# Designing an antibody against bacterial 4a-hydroxytetrahydrobiopterin dehydratase

Target: MTSLNEKTCIPCQGGFPPLPMDEKIQLKDQLDPRWSFTNDKKRLSLELACDKFNQPMAIANEIAKVADEQWHHPDLFISFGKLKVDLWTHKIDDLVESDFIFASKIDQILKSHKL

Starting Fv, numbered sequentially along each chain: VH: QVQLQQSDAELVKPGASVKISCKASGYILIKPTMHWVKQKPEQGLEWIGYIDPGDGDTKYNEKFKGKATLTADKSSSTAYMQLNSLTSEDSAVYFCKMFGSSYWGQGTTLTVSS VL: DIVMTQSQKFMSTSLGNRVSVTCKASQNVGVVVAWFQQKPGQSPKTLIYSASERYSGVPDRFTGSGSGTDFTLTINNVQSEDLAEYFCQQAYYIELTFGGGTKLEIK

A model of the two together, with the target as the first chain:
């Protein structure tokens, strides 16, 4: 039996409706609380203080690997001591389930870096 | 709608052990860590620790190491907290809650009485 | 460990007034602060998350503000049902810590 996580949308194909606001809030409540809504709750954003340049770069490389495997690509901003991640489905300029699933995979990466 | 349902109140003798359960139900797509919190009457909230139900990873507040043991049953979406060697200082209400969520269990009252 | 301090343990006010409950973090926690309301015999209820975001179903009279180390919960037009204890919480670190609480009395 396939779990809901394995039935993710394919947002790059377009045509999927955005999640209702109550579902966005319910899924956000299941993420690391450092995720925030931005752009009128049409995007997820994470900003982290990191150690020097190597730590944010290492995390970004792990995110990139997952992004290619899942065919779901966030925007990443890296600077000295900082990582910023923005997630949304570009074709609809809004959020679907796969955006939240991807954010949860980032949460696991952060946990492995003790962040 | 997500719900966290905890097991019923317990009345136990000093020296005993208890196991409190917290069952998650509803629209749960992402399986967040489950946290446990202690509240004594007229006192604040005290974090005990968490368990990640996906891989069994745990972390404890140093004050509760040896006192609390956190486990989870993946198949039933249930987290457990066992409290050992109970004393009157363990009498409290115990809550489960999700890490990034506003969802709290209803609380389980533990009374340790001789 | 991050210490969350609510310096006022008790506050007293009248219906319709405005009150502010403060919370100070011992270290920078960004905006990762929640506010809870707890009535006797009940579990905590989330009012505010991410320092300033109202949770679903929370009246507009509850507002949150602050970032870094200084946070405020403001209750405008206090109602009789606002008689409760209010706690802040940081979750910037997974080791959750809570403020000591502020009990609101309504005269």

All structures and outcomes here are computed predictions, untested by experiment.

## Variant 1

What comes of asparagine in place of both heavy Lys31 and light Val31?

The pair is predicted to be helpful and enters the parent sequence. Neither old residue has a steady target contact. Heavy Asn31 now rests against target Leu4, while light Asn31 grazes target Ser36. Either could supply the gain.

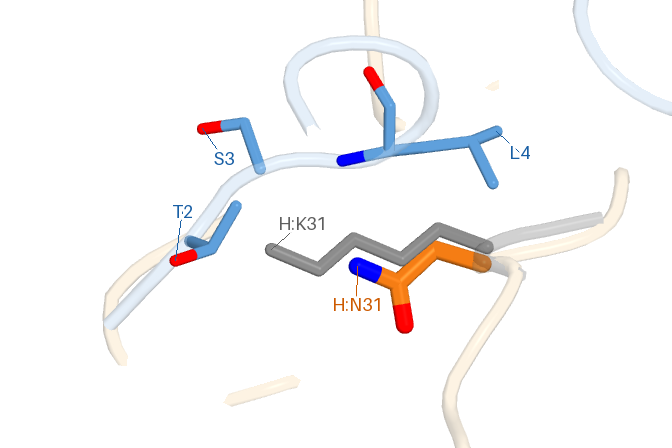
Asparagine in place of heavy Lys31 near target Leu4, with the old side chain gray, the new orange and target residues blue. In every panel, a dashed line is a polar contact in that particular model; the text follows the consensus of the predictions, so the two can differ.

## Variant 2

How about glycine in place of heavy Ser102 and arginine in place of light Ile94?

These swaps are predicted to be helpful, and both are kept. Glycine gives up serine's hydrogen bond to target Asp29. Where isoleucine has no stable contact, arginine reaches the target, forming a salt bridge with Asp32, lying against Lys111 and hydrogen-bonding to the backbones of Asp107 and Leu115. This probably outweighs both the lost bond and repulsion from nearby target Arg34.

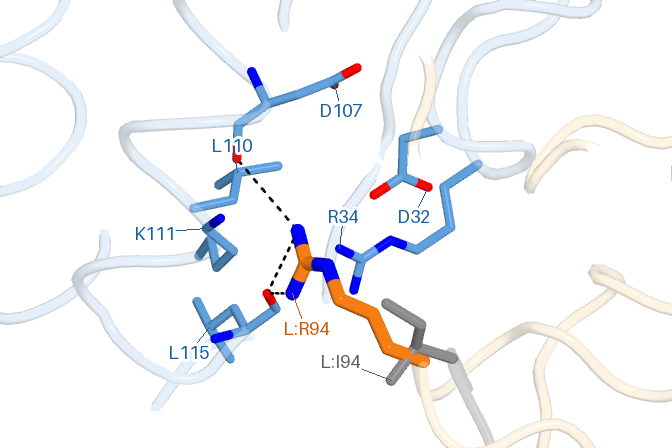
Arginine in place of light Ile94, with target Asp32, Arg34, Asp107, Lys111 and Leu115.

## Variant 3

What follows from proline in place of heavy Gly100 and methionine in place of light Tyr55?

The combination is predicted to be very harmful. In the parent sequence, glycine bonds backbone to backbone with target Asp29, while tyrosine hydrogen-bonds to that residue and covers target Ile25. The variant cannot be placed reliably, so proline's rigidity and the missing ring are only possible causes.

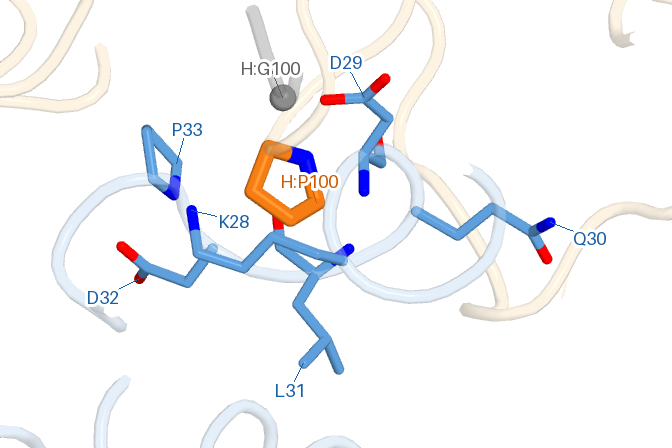
Proline in place of heavy Gly100, overlaid on the parent pose near target Asp29.

## Variant 4

What happens with arginine in place of heavy Tyr27 and aspartate in place of light Tyr92?

Severe harm is predicted. Arginine forms salt bridges with target Glu23 and Glu97 but lacks tyrosine's packing against target Gln26. Light Asp92 loses the backbone hydrogen bond to target Arg34, and heavy Ile30 releases target Gln30 and Leu31. The new charge pairs apparently cannot repay these losses.

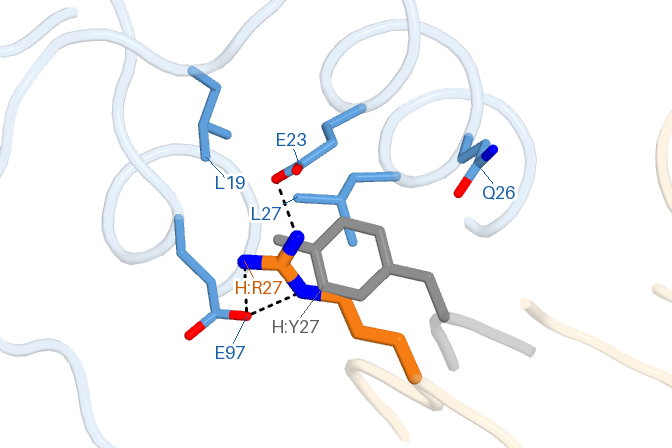
Arginine in place of heavy Tyr27, with target Glu23, Gln26 and Glu97.

## Variant 5

How do methionine in place of heavy Ile30, glutamate in place of heavy Pro32 and serine in place of light Tyr92 fare?

Together they are predicted to be harmful. The antibody shifts, and methionine loses isoleucine's hold on target Gln30, Leu31, Phe100 and Ser104. Glutamate trades proline's contact with target Gln30 for a probably repulsive position near target Asp107. Serine preserves the backbone bond to target Arg34.

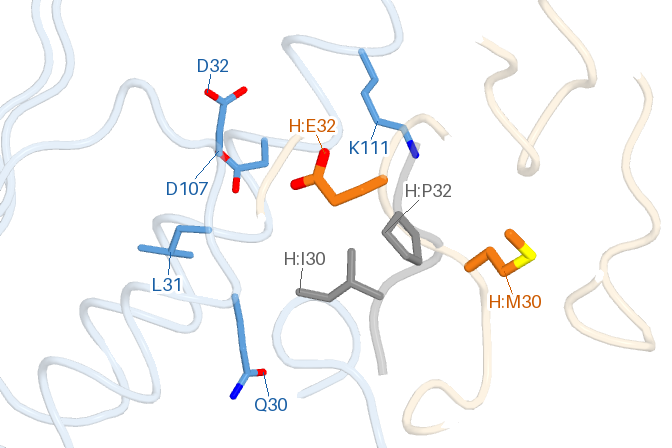
Methionine and glutamate in place of heavy Ile30 and Pro32, with the parent overlaid near target Gln30 and Asp107.

## Variant 6

What about tyrosine in place of heavy Leu29 and glycine in place of light Tyr49?

This variant is predicted to be very harmful. The new tyrosine keeps leucine's contacts with target Leu27 and Glu97 but misses Ile101. Glycine removes a framework ring that skims target Lys28, Phe37 and Lys41. Heavy Tyr27, Ile30 and Gly100 also lose contacts, suggesting a wider disturbance of the fit.

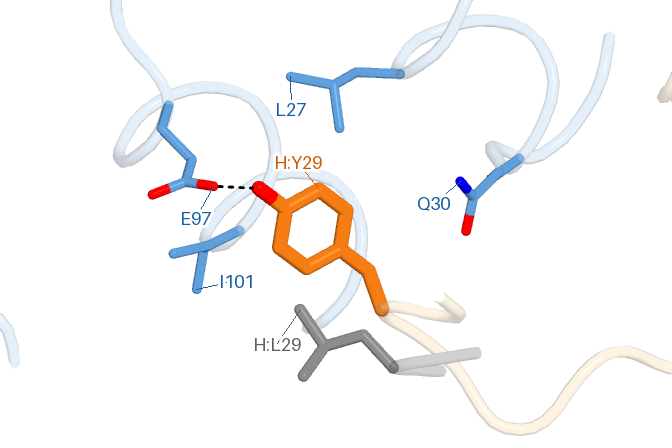
Tyrosine in place of heavy Leu29, with the parent overlaid near target Leu27, Glu97 and Ile101.

## Variant 7

What results from glutamate in place of heavy Gly102 and glutamine in place of light Arg94?

The predicted effect is strongly harmful, with no dependable pose to inspect. Neutral glutamine cannot reproduce arginine's salt bridge to target Asp32, and glutamate adds negative charge where glycine borders target Asp29. Both plausibly suit this acidic stretch poorly.

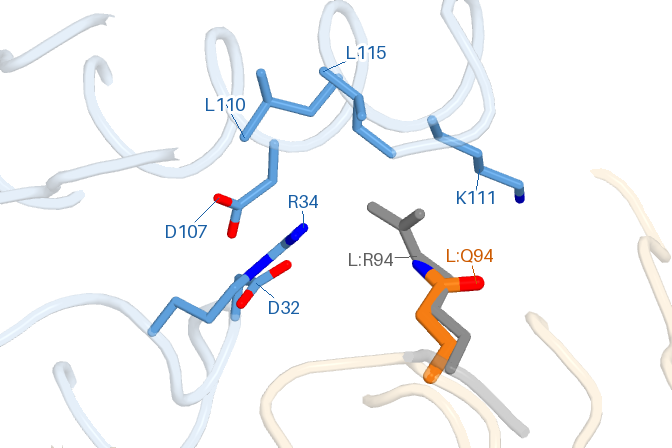
Glutamine in place of light Arg94, with target Asp32 and Lys111.

## Variant 8

Where do aspartate in place of heavy Leu29 and phenylalanine in place of light Tyr55 lead?

They are predicted to be very harmful. Aspartate leaves leucine's site on target Leu27, Glu97 and Ile101, probably because a carboxylate suits neither nonpolar nor acidic neighbors. Heavy Tyr27 loses packing too. Phenylalanine still meets target Asp29, but without tyrosine's hydrogen bond or its contact with target Ile25.

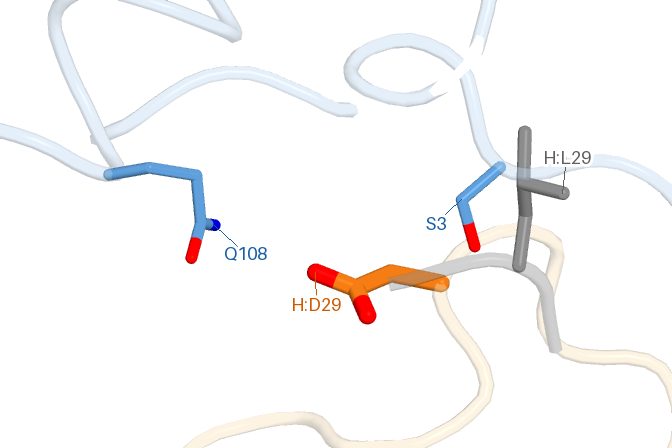
Aspartate in place of heavy Leu29, with the parent overlaid near target Ser3 and Gln108.

## Variant 9

What do leucine in place of heavy Ile28 and methionine in place of heavy Leu29 do?

The swaps are predicted to be harmful. Heavy position 28 goes from brushing target Gln30 to resting on target Met1. The flexible methionine reaches target Leu4 and Lys7 but leaves Ile101. Heavy Tyr27 and Ile30 lose contacts with target Glu97 and Phe100, respectively, suggesting that this helix matters more than the target's N-terminus.

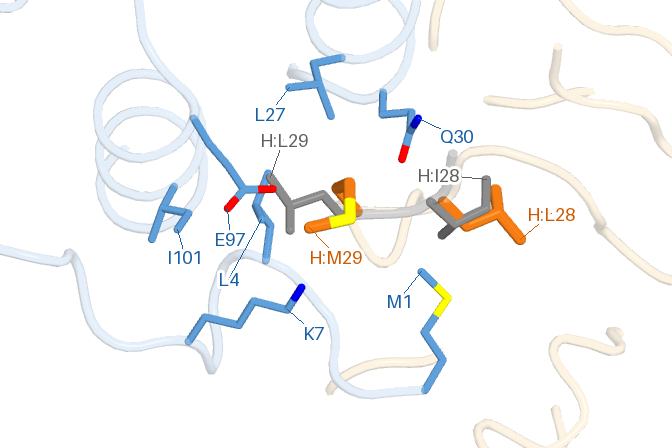
Leucine and methionine in place of heavy Ile28 and Leu29, with target Met1, Leu4 and Ile101.

## Variant 10

How about phenylalanine in place of heavy Tyr103 and valine in place of light Ser56?

The pair is predicted to be harmless but brings no gain, so the parent sequence stands. Either ring lies against target Asp29, suggesting that the hydroxyl is dispensable. Valine, like serine, only grazes target Ile25.

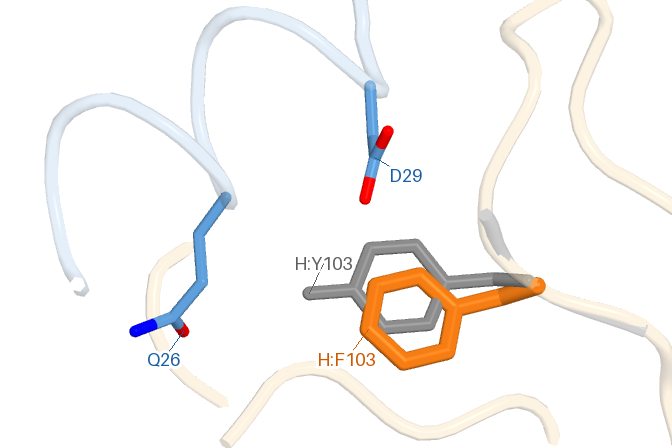
Phenylalanine in place of heavy Tyr103, with target Gln26 and Asp29.

## Variant 11

What comes of valine in place of heavy Ser101 and tryptophan in place of light Tyr55?

The prediction is essentially neutral, and neither swap is kept. Valine makes a backbone hydrogen bond to target Asp29, which serine merely brushes. Tryptophan loses tyrosine's hydrogen bond but still covers target Ile25 and Asp29, so ring packing may be what counts.

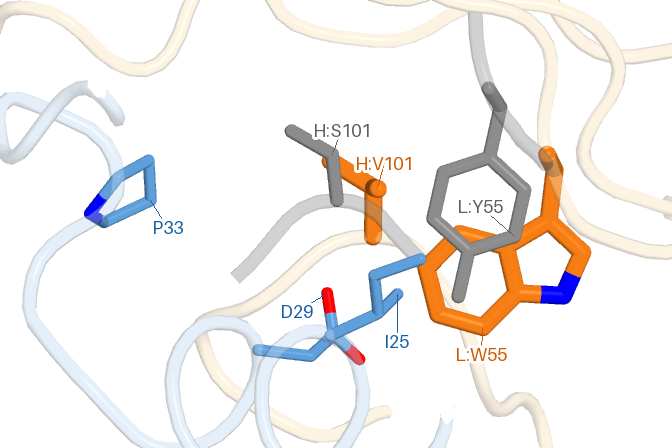
Valine in place of heavy Ser101 and tryptophan in place of light Tyr55, with target Ile25 and Asp29.

## Variant 12

What happens with aspartate in place of heavy Thr33, glutamine in place of heavy Phe99 and proline in place of heavy Ser101?

The set is predicted to be helpful and joins the parent sequence. Unlike threonine, aspartate engages target Lys111 in a salt bridge, while heavy Asp55 and Asp57 lose theirs. Phenylalanine lies against target Asp32 and Pro33, whereas glutamine contacts target Gln30, Leu31 and Pro33 and hydrogen-bonds to the Gln30 backbone. Proline, like serine, scarcely meets target Asp29. The new polar contacts may explain the gain.

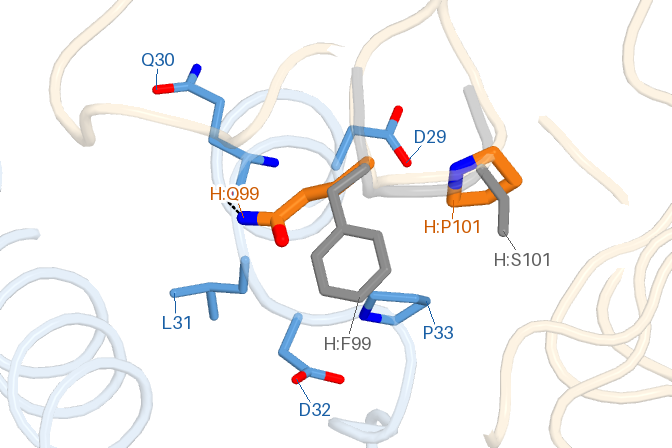
Glutamine and proline in place of heavy Phe99 and Ser101, with target Asp29 through Pro33.

## Variant 13

What about restoring lysine in place of heavy Asn31 and threonine in place of heavy Asp33?

The reversal is predicted to be harmless, though no improvement, and is not adopted. Heavy position 31 makes only glancing contact either way. Threonine loses the salt bridge to target Lys111, but heavy Asp55 and Asp57 regain theirs, so these acids appear able to cover for heavy Asp33.

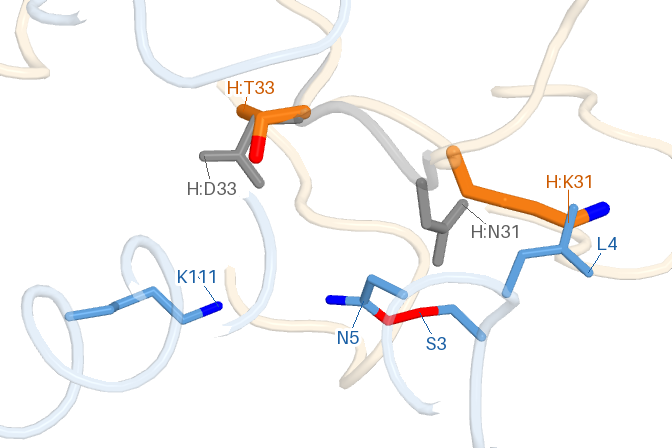
Lysine and threonine in place of heavy Asn31 and Asp33, with target Asn5 and Lys111.

## Variant 14

How do glutamine in place of both heavy Pro32 and light Tyr92, and asparagine in place of light Tyr55, fare?

Considerable harm is predicted. Heavy Gln32 trades packing against target Gln30 for a bond to the target's Asp29 backbone. Light Asn55 loses target Ile25 and Asp29, while light Gln92 keeps target Arg34 but loses Ala49. The pose moves and heavy Tyr27 sheds its packing, perhaps because the replaced rings help seat the antibody.

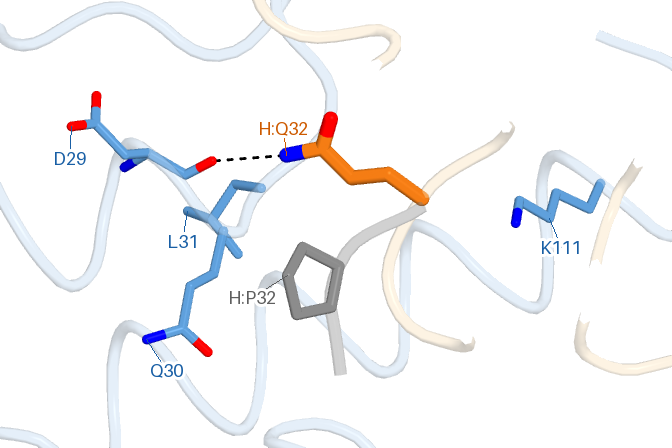
Glutamine in place of heavy Pro32, with target Asp29 and Gln30.

## Variant 15

What follows from alanine in place of light Ser50 and lysine in place of light Arg94?

These swaps are predicted to be very harmful. Alanine loses only faint contacts with target Lys28 and Ser36. Lysine keeps arginine's charge but loses its bonds to target Asp32 and Leu115, and sits near like-charged target Lys111. The site probably depends on arginine's broad, hydrogen-bonding guanidinium group.

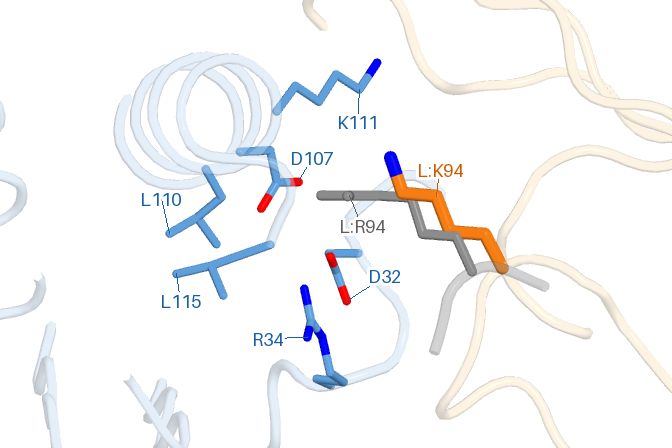
Lysine in place of light Arg94, with target Asp32, Lys111 and Leu115.

## Variant 16

What results from valine in place of heavy Asp52 and lysine in place of both light Tyr55 and Tyr92?

The combination is predicted to be severely harmful, and its placement is uncertain. Valine cannot make aspartate's bonds to target Gln108 and Lys111. The lysines remove rings that cover target Ile25, Asp29 and Arg34, and light Lys92 might repel that arginine.

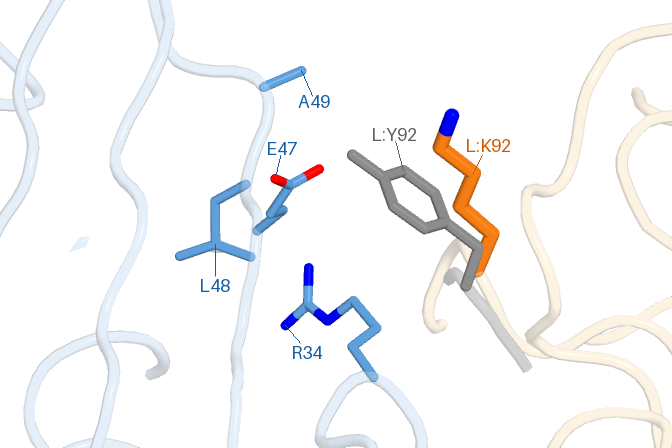
Lysine in place of light Tyr92, with target Arg34 and Ala49.

## What this target wants

Variant 12 is the best design, predicted to be far better than the start. It carries heavy Asn31, Asp33, Gln99, Pro101 and Gly102 with light Asn31 and Arg94, and its interface is confidently modelled.

Final sequence: VH: QVQLQQSDAELVKPGASVKISCKASGYILINPDMHWVKQKPEQGLEWIGYIDPGDGDTKYNEKFKGKATLTADKSSSTAYMQLNSLTSEDSAVYFCKMQGPGYWGQGTTLTVSS VL: DIVMTQSQKFMSTSLGNRVSVTCKASQNVGNVVAWFQQKPGQSPKTLIYSASERYSGVPDRFTGSGSGTDFTLTINNVQSEDLAEYFCQQAYYRELTFGGGTKLEIK

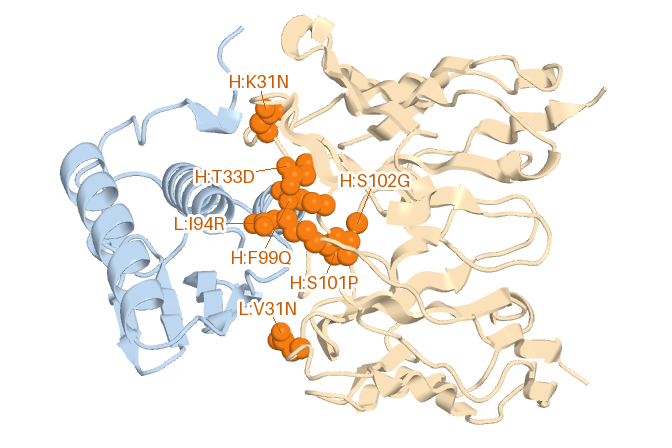
The final complex, with the target pale blue, the antibody pale orange and changed side chains as orange spheres.

Because the swaps come in groups, each position's role is an inference. The predictions favor aromatic heavy Tyr27 and nonpolar heavy Leu29, Ile30 and Pro32 against the target helices bearing Leu27, Gln30 and Ile101. They also favor polar heavy Gln99 and small heavy Gly100 along the target backbone, light Arg94 at target Asp32, and heavy-chain acids around target Lys111. Tyrosine suits light positions 55 and 92, with tryptophan tolerated at 55.

They disfavor charge or extra bulk at heavy position 29, charge at heavy 27 or 32, proline at heavy 100, an acid at heavy 102, loss of the light-chain interface rings, and even lysine in place of light Arg94.